Interviewer: What chemical problem does this site pose for a binder?

Designer: The target, a DUF1572 family protein from Acidobacteriota, presents helices on which hydrophobic side chains lie among histidines and glutamines, with arginines and a lysine nearby. A binder has to cover the greasy surface while compensating the polar groups for any water it displaces.

Interviewer: The target sequence is: MATVEQAFLVFSTSKLRMLMGQIETCVGKLEESQIWGRTGDNANSAGNLCLHLEGNVRQFIIHSIGGQPDVRVRDAEFGARGGLTKQELLAKLSACVEEACTALEKLAPERLLETVAPMGRAMLTLDAIYQVVQHFALHTGQVIFLTKAFTGEDLNLPRFSTK

The starting design, a 70-residue minibinder, is: SEEEFMKKLKELLEKAKKGELNPIEKFLLMDLMAEFMMNNPDKHSEEFKKVLPKVEEIMQKFDEEFDGGN

Predicted starting complex, target first:
């Protein structure tokens, strides 16, 4: 019989994997130059978003819950302008998601009410997992939006017609 | 319907700006913003163009609150 705690962990890993699949589909449709394409100096590229998602998942789940070292350099995620192919970005993020899902699948469900401190900020393990999934979903939405903008419409023009 | 979706989204965005979201409404707003970014049926409409900057602003705020490096 599945408990609510077990169901939450299963839904969390299922959601992360589904979202990762959506990112793979979208990024796979982008040309390499489009991976790092930005709409302005304050905008993030699909490449930035992939690095940002990896850093977040690694710090909040793999480190704070799974016990691995915290190796995140957040500013580098948004500062990147190239240096990785789309295959390298996808492989890095996919491996990170699978490592995180494995850690959650091994997590004793009663540990969901334990406190973790990603970035030095105390929160319940349950809250950390939930917020990571939400955060992943938000940025996946951004990746989908950017992909549609680059592949289905003119990449360098704002949308200005519904006709 | 897109009209019902946009109405609910705008309602929650206004609550977010006023600091009036309860935790359930915050979770719902995050889901609606993700769907807004994923959805493409009428992204050229004047309503969509007006709402997009508000969504981007709130998404950035939530990202900094959850994952900020401050």
């Amino acid at each position: 019989m599945a408990t609510v705690e077990q169901a939450f962990l299963v839904f969390s890993t299922s959601k992360l994997r589904m979202l990762m699949g959506q990112i793979e589909t979208c990024v796979g449709k982008l040309e390499e130059s489009q991976i790092w394409g930005r709409t302005g100096d304050n905008a993030n590229s699909a490449g930035n978003l992939c690095l940002h998602l990896e850093g977040n998942v690694r710090q909040f789940i793999i480190h704070s819950i799974g016990g691995q070292p915290d190796v995140r350099v957040r500013d580098a995620e948004f500062g990147a302008r190239g240096g990785l192919t789309k295959q390298e970005l996808l492989a890095k993020l996919s491996a990170c998601v699978e490592e995180a899902c494995t850690a959650l699948e091994k997590l004793a469900p009663e540990r969901l009410l334990e406190t973790v401190a990603p970035m030095g900020r105390a929160m319940l393990t349950l809250d950390a997992i939930y917020q990571v999934v939400q955060h992943f979903a938000l940025h996946t939405g951004q990746v989908i939006f950017l992909t549609k903008a680059f592949t289905g419409e003119d990449l360098n023009l704002p949308r200005f017609s519904t006709k | 319907s897109e009209e019902e979706f946009m109405k609910k989204l705008k309602e929650l965005l206004e609550k977010a700006k006023k600091g009036e979201l309860n935790p359930i409404e915050k979770f719902l707003l995050m889901d609606l913003m993700a769907e807004f970014m994923m959805n493409n049926p009428d992204k050229h409409s004047e309503e969509f163009k007006k709402v997009l900057p508000k969504v981007e602003e709130i998404m950035q705020k939530f990202d900094e609150e959850f994952d900020g490096g401050n």

What kind of evidence do we have?

Designer: Every structure and outcome here is computed, and none is measured.

Interviewer: How does p.Met59Trp, in the binder's third helix, fare?

Designer: It ranks worse than the starting design and is dropped. Met59 rests against the target's Leu138 and Gln142, whereas the tryptophan variant cannot be placed with confidence. A rigid double ring is probably too bulky for a space that accommodates flexible methionine.

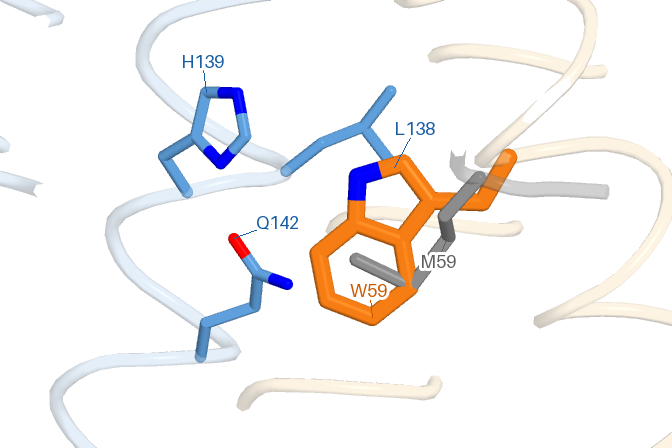
The p.Met59Trp substitution, with the old side chain gray, the new one orange, and target Leu138, His139 and Gln142 blue. Only one of the repeated predictions is pictured each time, with dashes for its possible hydrogen bonds; a bond that most other predictions lack is treated as absent in the text.

Interviewer: What about p.Lys26Gln, in the second helix?

Designer: Predicted affinity is about the same, so lysine stays. Neither side chain has a steady partner on the target. Elsewhere, binder Ala34 gains contact with target Ala137, and binder Phe62 with His135 and Leu138, while binder Phe27 loses its packing against Gln134. These shifts bring no net benefit.

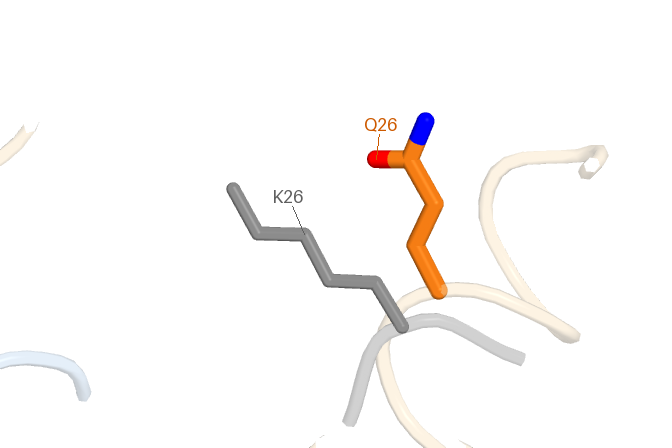
The p.Lys26Gln substitution, with no target residue close enough to be drawn.

Interviewer: And p.Glu65Gln, in the third helix?

Designer: It ranks about level and is not kept. Glutamate and glutamine both allow a backbone hydrogen bond with target Arg121, which suggests that the negative charge adds little here.

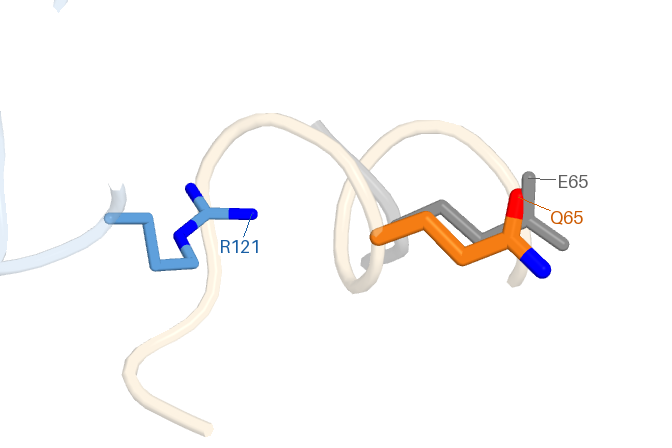
The p.Glu65Gln substitution beside target Arg121.

Interviewer: What happens with p.Glu64Ile in that helix, together with p.Gly68Asn in the following loop?

Designer: The pair is predicted to weaken binding and is set aside. Glu64 only grazes target Arg74, and Gly68 brushes Arg74, Met119 and Arg121, yet the variant has no reliable placement. Such light contacts do not explain the result, and neither substitution can be blamed alone.

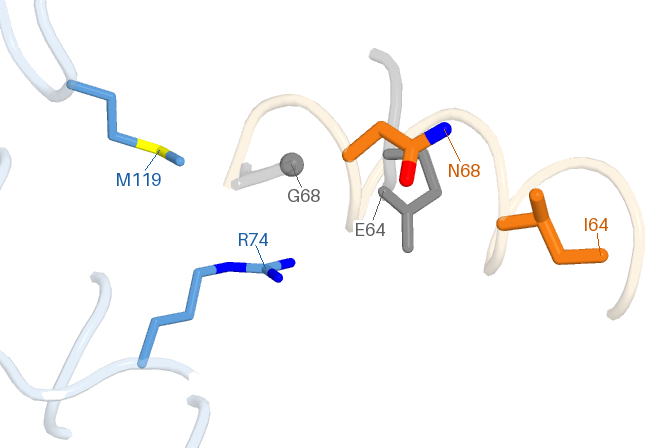
The p.Glu64Ile and p.Gly68Asn substitutions with target Arg74 and Met119.

Interviewer: How about p.Leu52His with p.Met59Val, both in the third helix?

Designer: This variant ranks better and becomes the best design so far. The binder's new His52 lies against target Phe145, as leucine did. Val59 keeps methionine's contact with target Leu138 but leaves Gln142, which now forms a hydrogen bond with binder Glu56. The smaller valine may make room for that bond, consistent with tryptophan's poor showing, but the two substitutions are not separated. Both carry forward.

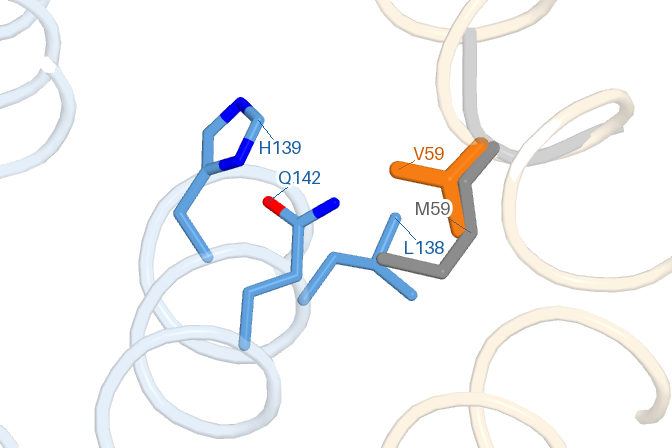
The p.Met59Val substitution with target Leu138, His139 and Gln142.

Interviewer: On that background, what does p.Asn39Asp do in the second helix?

Designer: It is computed to be roughly neutral, and asparagine remains. Asn39 has a backbone hydrogen bond with target Lys148, which aspartate hardly reaches. Putting a negative charge near a lysine does not guarantee a salt bridge.

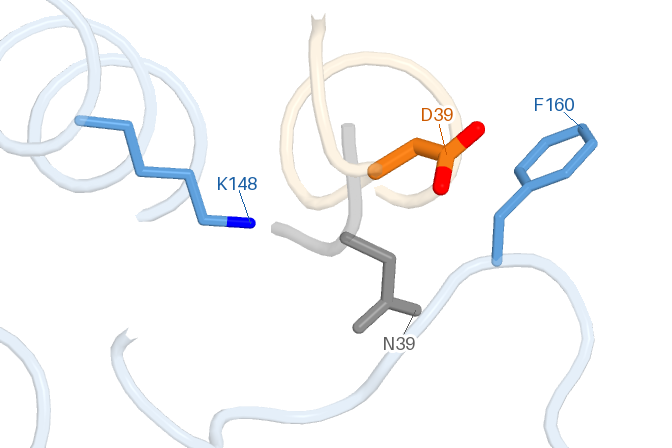
The p.Asn39Asp substitution with target Lys148 and Phe160.

Interviewer: What of p.Asp63Phe with p.Glu64His, in the third helix?

Designer: Predicted affinity is far lower, so both are discarded. Asp63 forms hydrogen bonds with the target's His52, His135 and His139, and in the best design so far both Asp63 and Glu64 form salt bridges with target Arg74. The variant yields no trustworthy bound arrangement. Phenylalanine cannot reproduce that polar network, which is a likely cause, although replacing Glu64 may contribute.

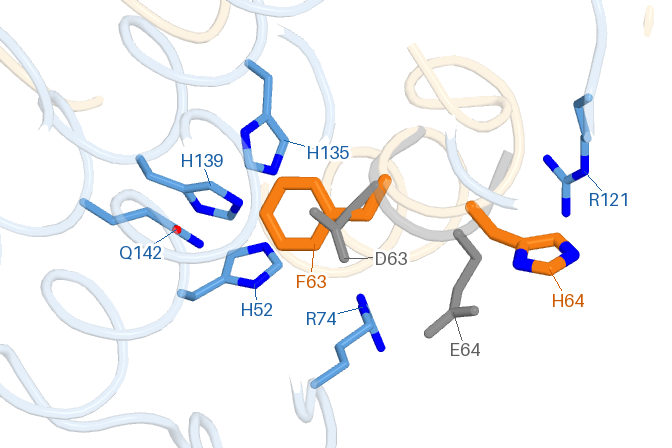
The p.Asp63Phe and p.Glu64His variant laid onto the earlier design's pose, with target His52, Arg74, His135 and His139.

Interviewer: And p.Met37Ala, in the second helix?

Designer: It is expected to reduce affinity and is not adopted. Met37 covers target Gly141 and Gln142, and with alanine the binder's position becomes uncertain. Glycine leaves an opening on a helix surface that a partner's side chain can fill, and alanine is probably too short to do so.

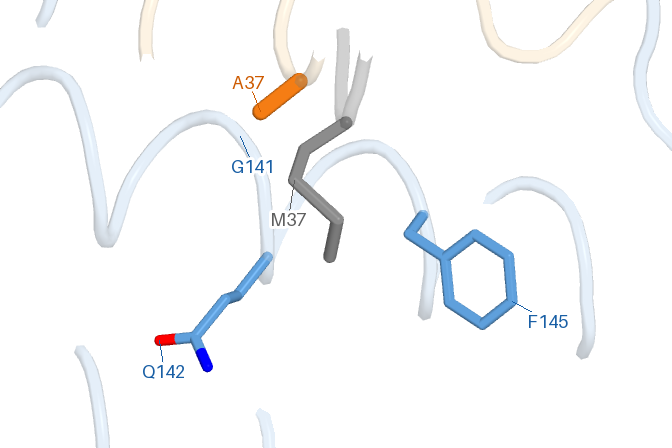
The p.Met37Ala substitution with target Gly141, Gln142 and Phe145.

Interviewer: How does p.Phe48Glu, in the third helix, compare?

Designer: It ranks about the same, so phenylalanine stays. Phe48 touches target Phe145 in the starting design, but on this background neither it nor glutamate holds a steady contact, which may be why so drastic a change is tolerated. Binder Met38 picks up target Gly141 without evident benefit.

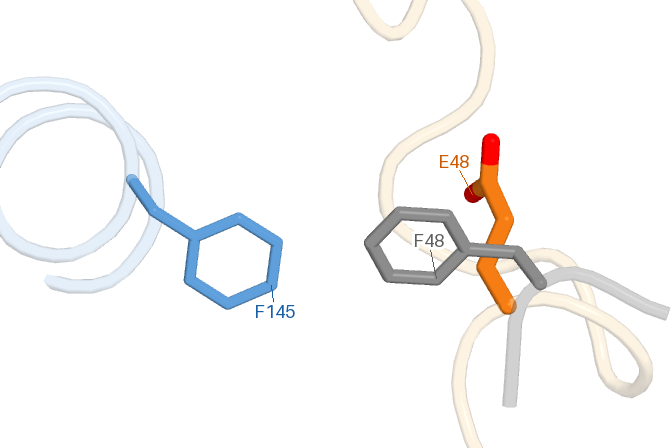
The p.Phe48Glu substitution with target Phe145.

Interviewer: What does p.Gly68Pro do in the loop after that helix?

Designer: It is computed to be strongly unfavorable and is dropped. Glycine only skims target Arg74, Met119 and Arg121, but the proline variant has no dependable fit. The cause may lie in the backbone, since proline forbids many conformations that glycine allows. That would also fit the earlier variant containing Asn68.

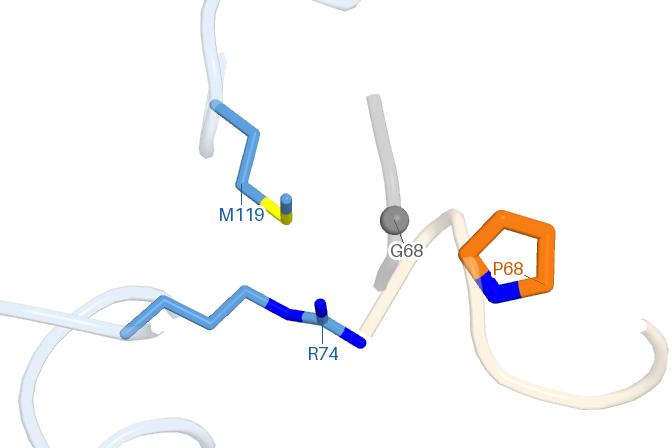
The p.Gly68Pro substitution with target Arg74 and Met119.

Interviewer: And p.Glu56Leu combined with p.Phe66Met, in the third helix?

Designer: Together they rank worse, and neither is kept. Leu56 cannot make glutamate's hydrogen bond to target Gln142 and scarcely meets it. Phe66 nestles among target Phe60, Gln131, Val132 and His135, whereas methionine retains only His135 from that group. Met66 adds a backbone hydrogen bond with target Arg121, and binder Met38 reaches Gly141, apparently without compensating. Either the lost polar bond or the reduced packing could be responsible.

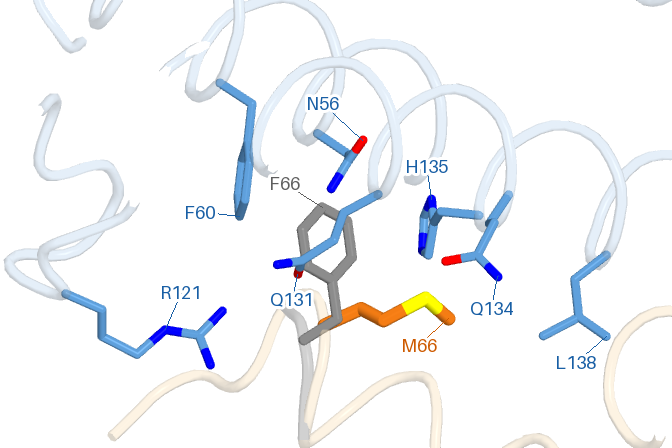
The p.Phe66Met substitution with target residues including Phe60, Arg121, Gln131 and His135.

Interviewer: What about p.Phe48Leu with p.Glu56Asp, in the same helix?

Designer: This pair is predicted to weaken binding greatly and is rejected. Beforehand, Phe48 has no stable contact and Glu56 bonds to target Gln142; afterward, the complex cannot be modelled confidently. Since position 48 tolerates glutamate, suspicion falls on Asp56, which keeps the charge but is one carbon shorter. No variant isolates it, however.

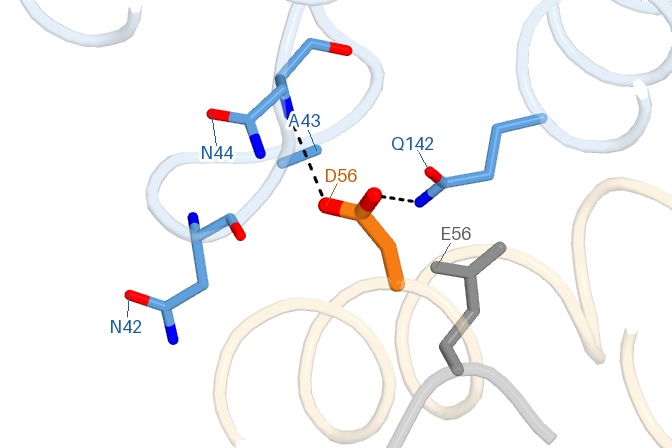
The p.Glu56Asp substitution with target Asn42, Ala43, Asn44 and Gln142.

Interviewer: How does p.Asp67Met fare, at the end of that helix?

Designer: It ranks far worse, so aspartate stays. Asp67 forms salt bridges with target Arg72 and Arg74, a hydrogen bond with Asn56 and a backbone hydrogen bond with Arg74, while leaning on the target's His52 and Asn56. No convincing placement emerges with methionine, presumably because an uncharged, greasy chain cannot satisfy this polar, positive cluster.

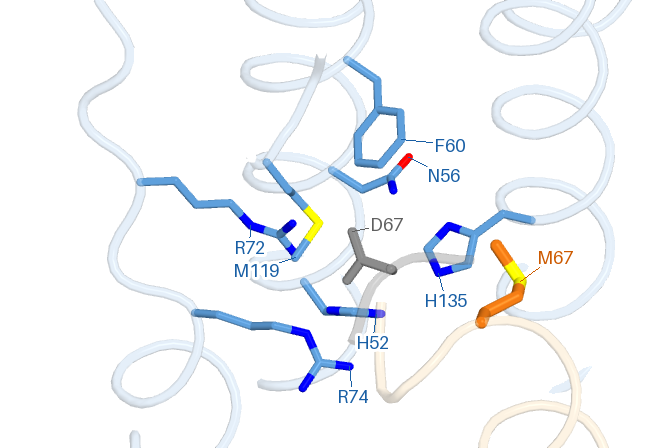
The p.Asp67Met variant laid onto the earlier design's pose, with target His52, Asn56, Arg72 and Arg74.

Interviewer: And p.His52Glu, in the binder's third helix?

Designer: Predicted affinity is lower, and histidine is retained. Both residues lie against target Phe145, and binder Met38 gains Gly141, so the contacts alone do not explain it. A carboxylate may be a poorer neighbor for an aromatic ring than histidine or leucine is.

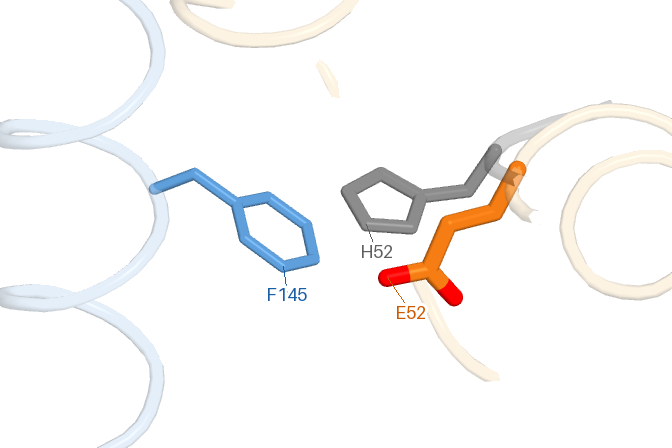
The p.His52Glu substitution with target Phe145.

Interviewer: What does p.Lys43Ile do, in the loop between the second and third helices?

Designer: It is expected to enhance affinity greatly, and this variant becomes the best design so far. Lysine rests against target Asp154, whereas isoleucine settles onto Phe145, Lys148 and Ala149. Its branched hydrocarbon plausibly shields that patch from water. Binder Met38 also gains target Leu19 and Ala137, and a backbone hydrogen bond with target Lys148 passes from Met38 to binder Pro41.

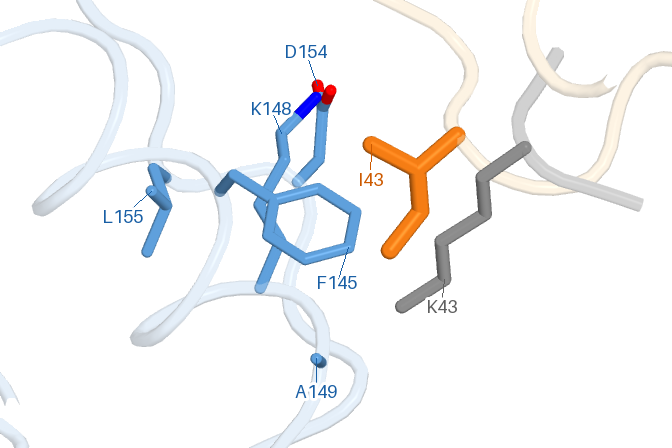
The p.Lys43Ile substitution with target Phe145, Lys148, Ala149, Asp154 and Leu155.

Interviewer: And p.Met37Leu, in the second helix?

Designer: It is predicted to strengthen binding and is kept. Leucine preserves contact with target Gly141 and Gln142 but gives up Leu138, which methionine touches on this background. Binder Met38 trades target Leu19 for Gly141, and binder Asn40 and Pro41 each lose a hydrogen bond with target Lys148. These changes do not obviously explain a gain. Leucine may supply the bulk that alanine lacks, with less flexibility to surrender than methionine.

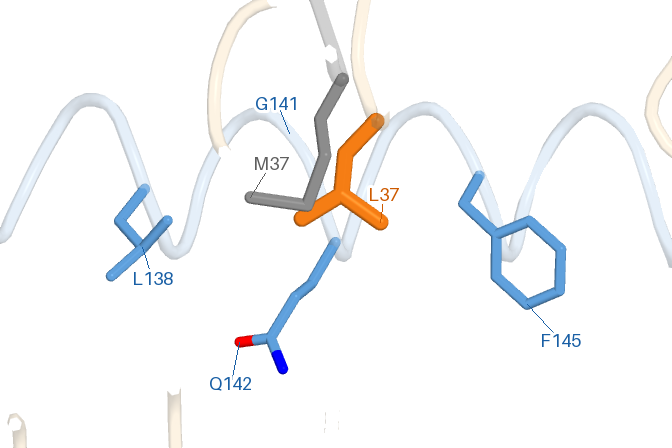
The p.Met37Leu substitution with target Leu138, Gly141, Gln142 and Phe145.

Interviewer: Which design is best overall?

Designer: The one carrying p.Met37Leu, p.Lys43Ile, p.Leu52His and p.Met59Val. It ranks far better than the start, and its interface is predicted with confidence. Its sequence is: SEEEFMKKLKELLEKAKKGELNPIEKFLLMDLMAEFLMNNPDIHSEEFKKVHPKVEEIVQKFDEEFDGGN

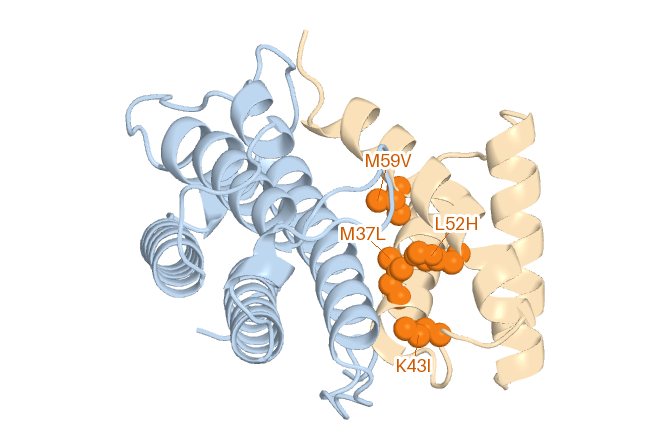
The whole final complex, with the target pale blue, the binder pale orange and the side chains that differ from the start as orange spheres.

Interviewer: What does this target want from a binder?

Designer: The predictions favor acidic anchors beside well-fitted hydrophobic packing. On the binder's third helix, Asp63 and Asp67 meet the target's histidines and arginines, Glu56 reaches target Gln142, and aromatic Phe66 sits by target Phe60 and Val132. Of these, only Asp67 is examined alone.

For packing, they favor leucine at binder position 37 over target Gly141, isoleucine at 43 against target Phe145 and Ala149, and compact valine at 59 together with histidine at 52. Binder Phe27, Met30, Ala34 and Met38 extend the modelled interface, though no variant replaces them.

They disfavor stripping the acidic anchors, or placing tryptophan at 59, alanine at 37, glutamate at 52 or proline at 68, and shortening Glu56 is probably best avoided too. The charge changes at binder positions 26, 39, 48 and 65 bring no predicted gain, so charge appears most useful where it has a well-placed partner.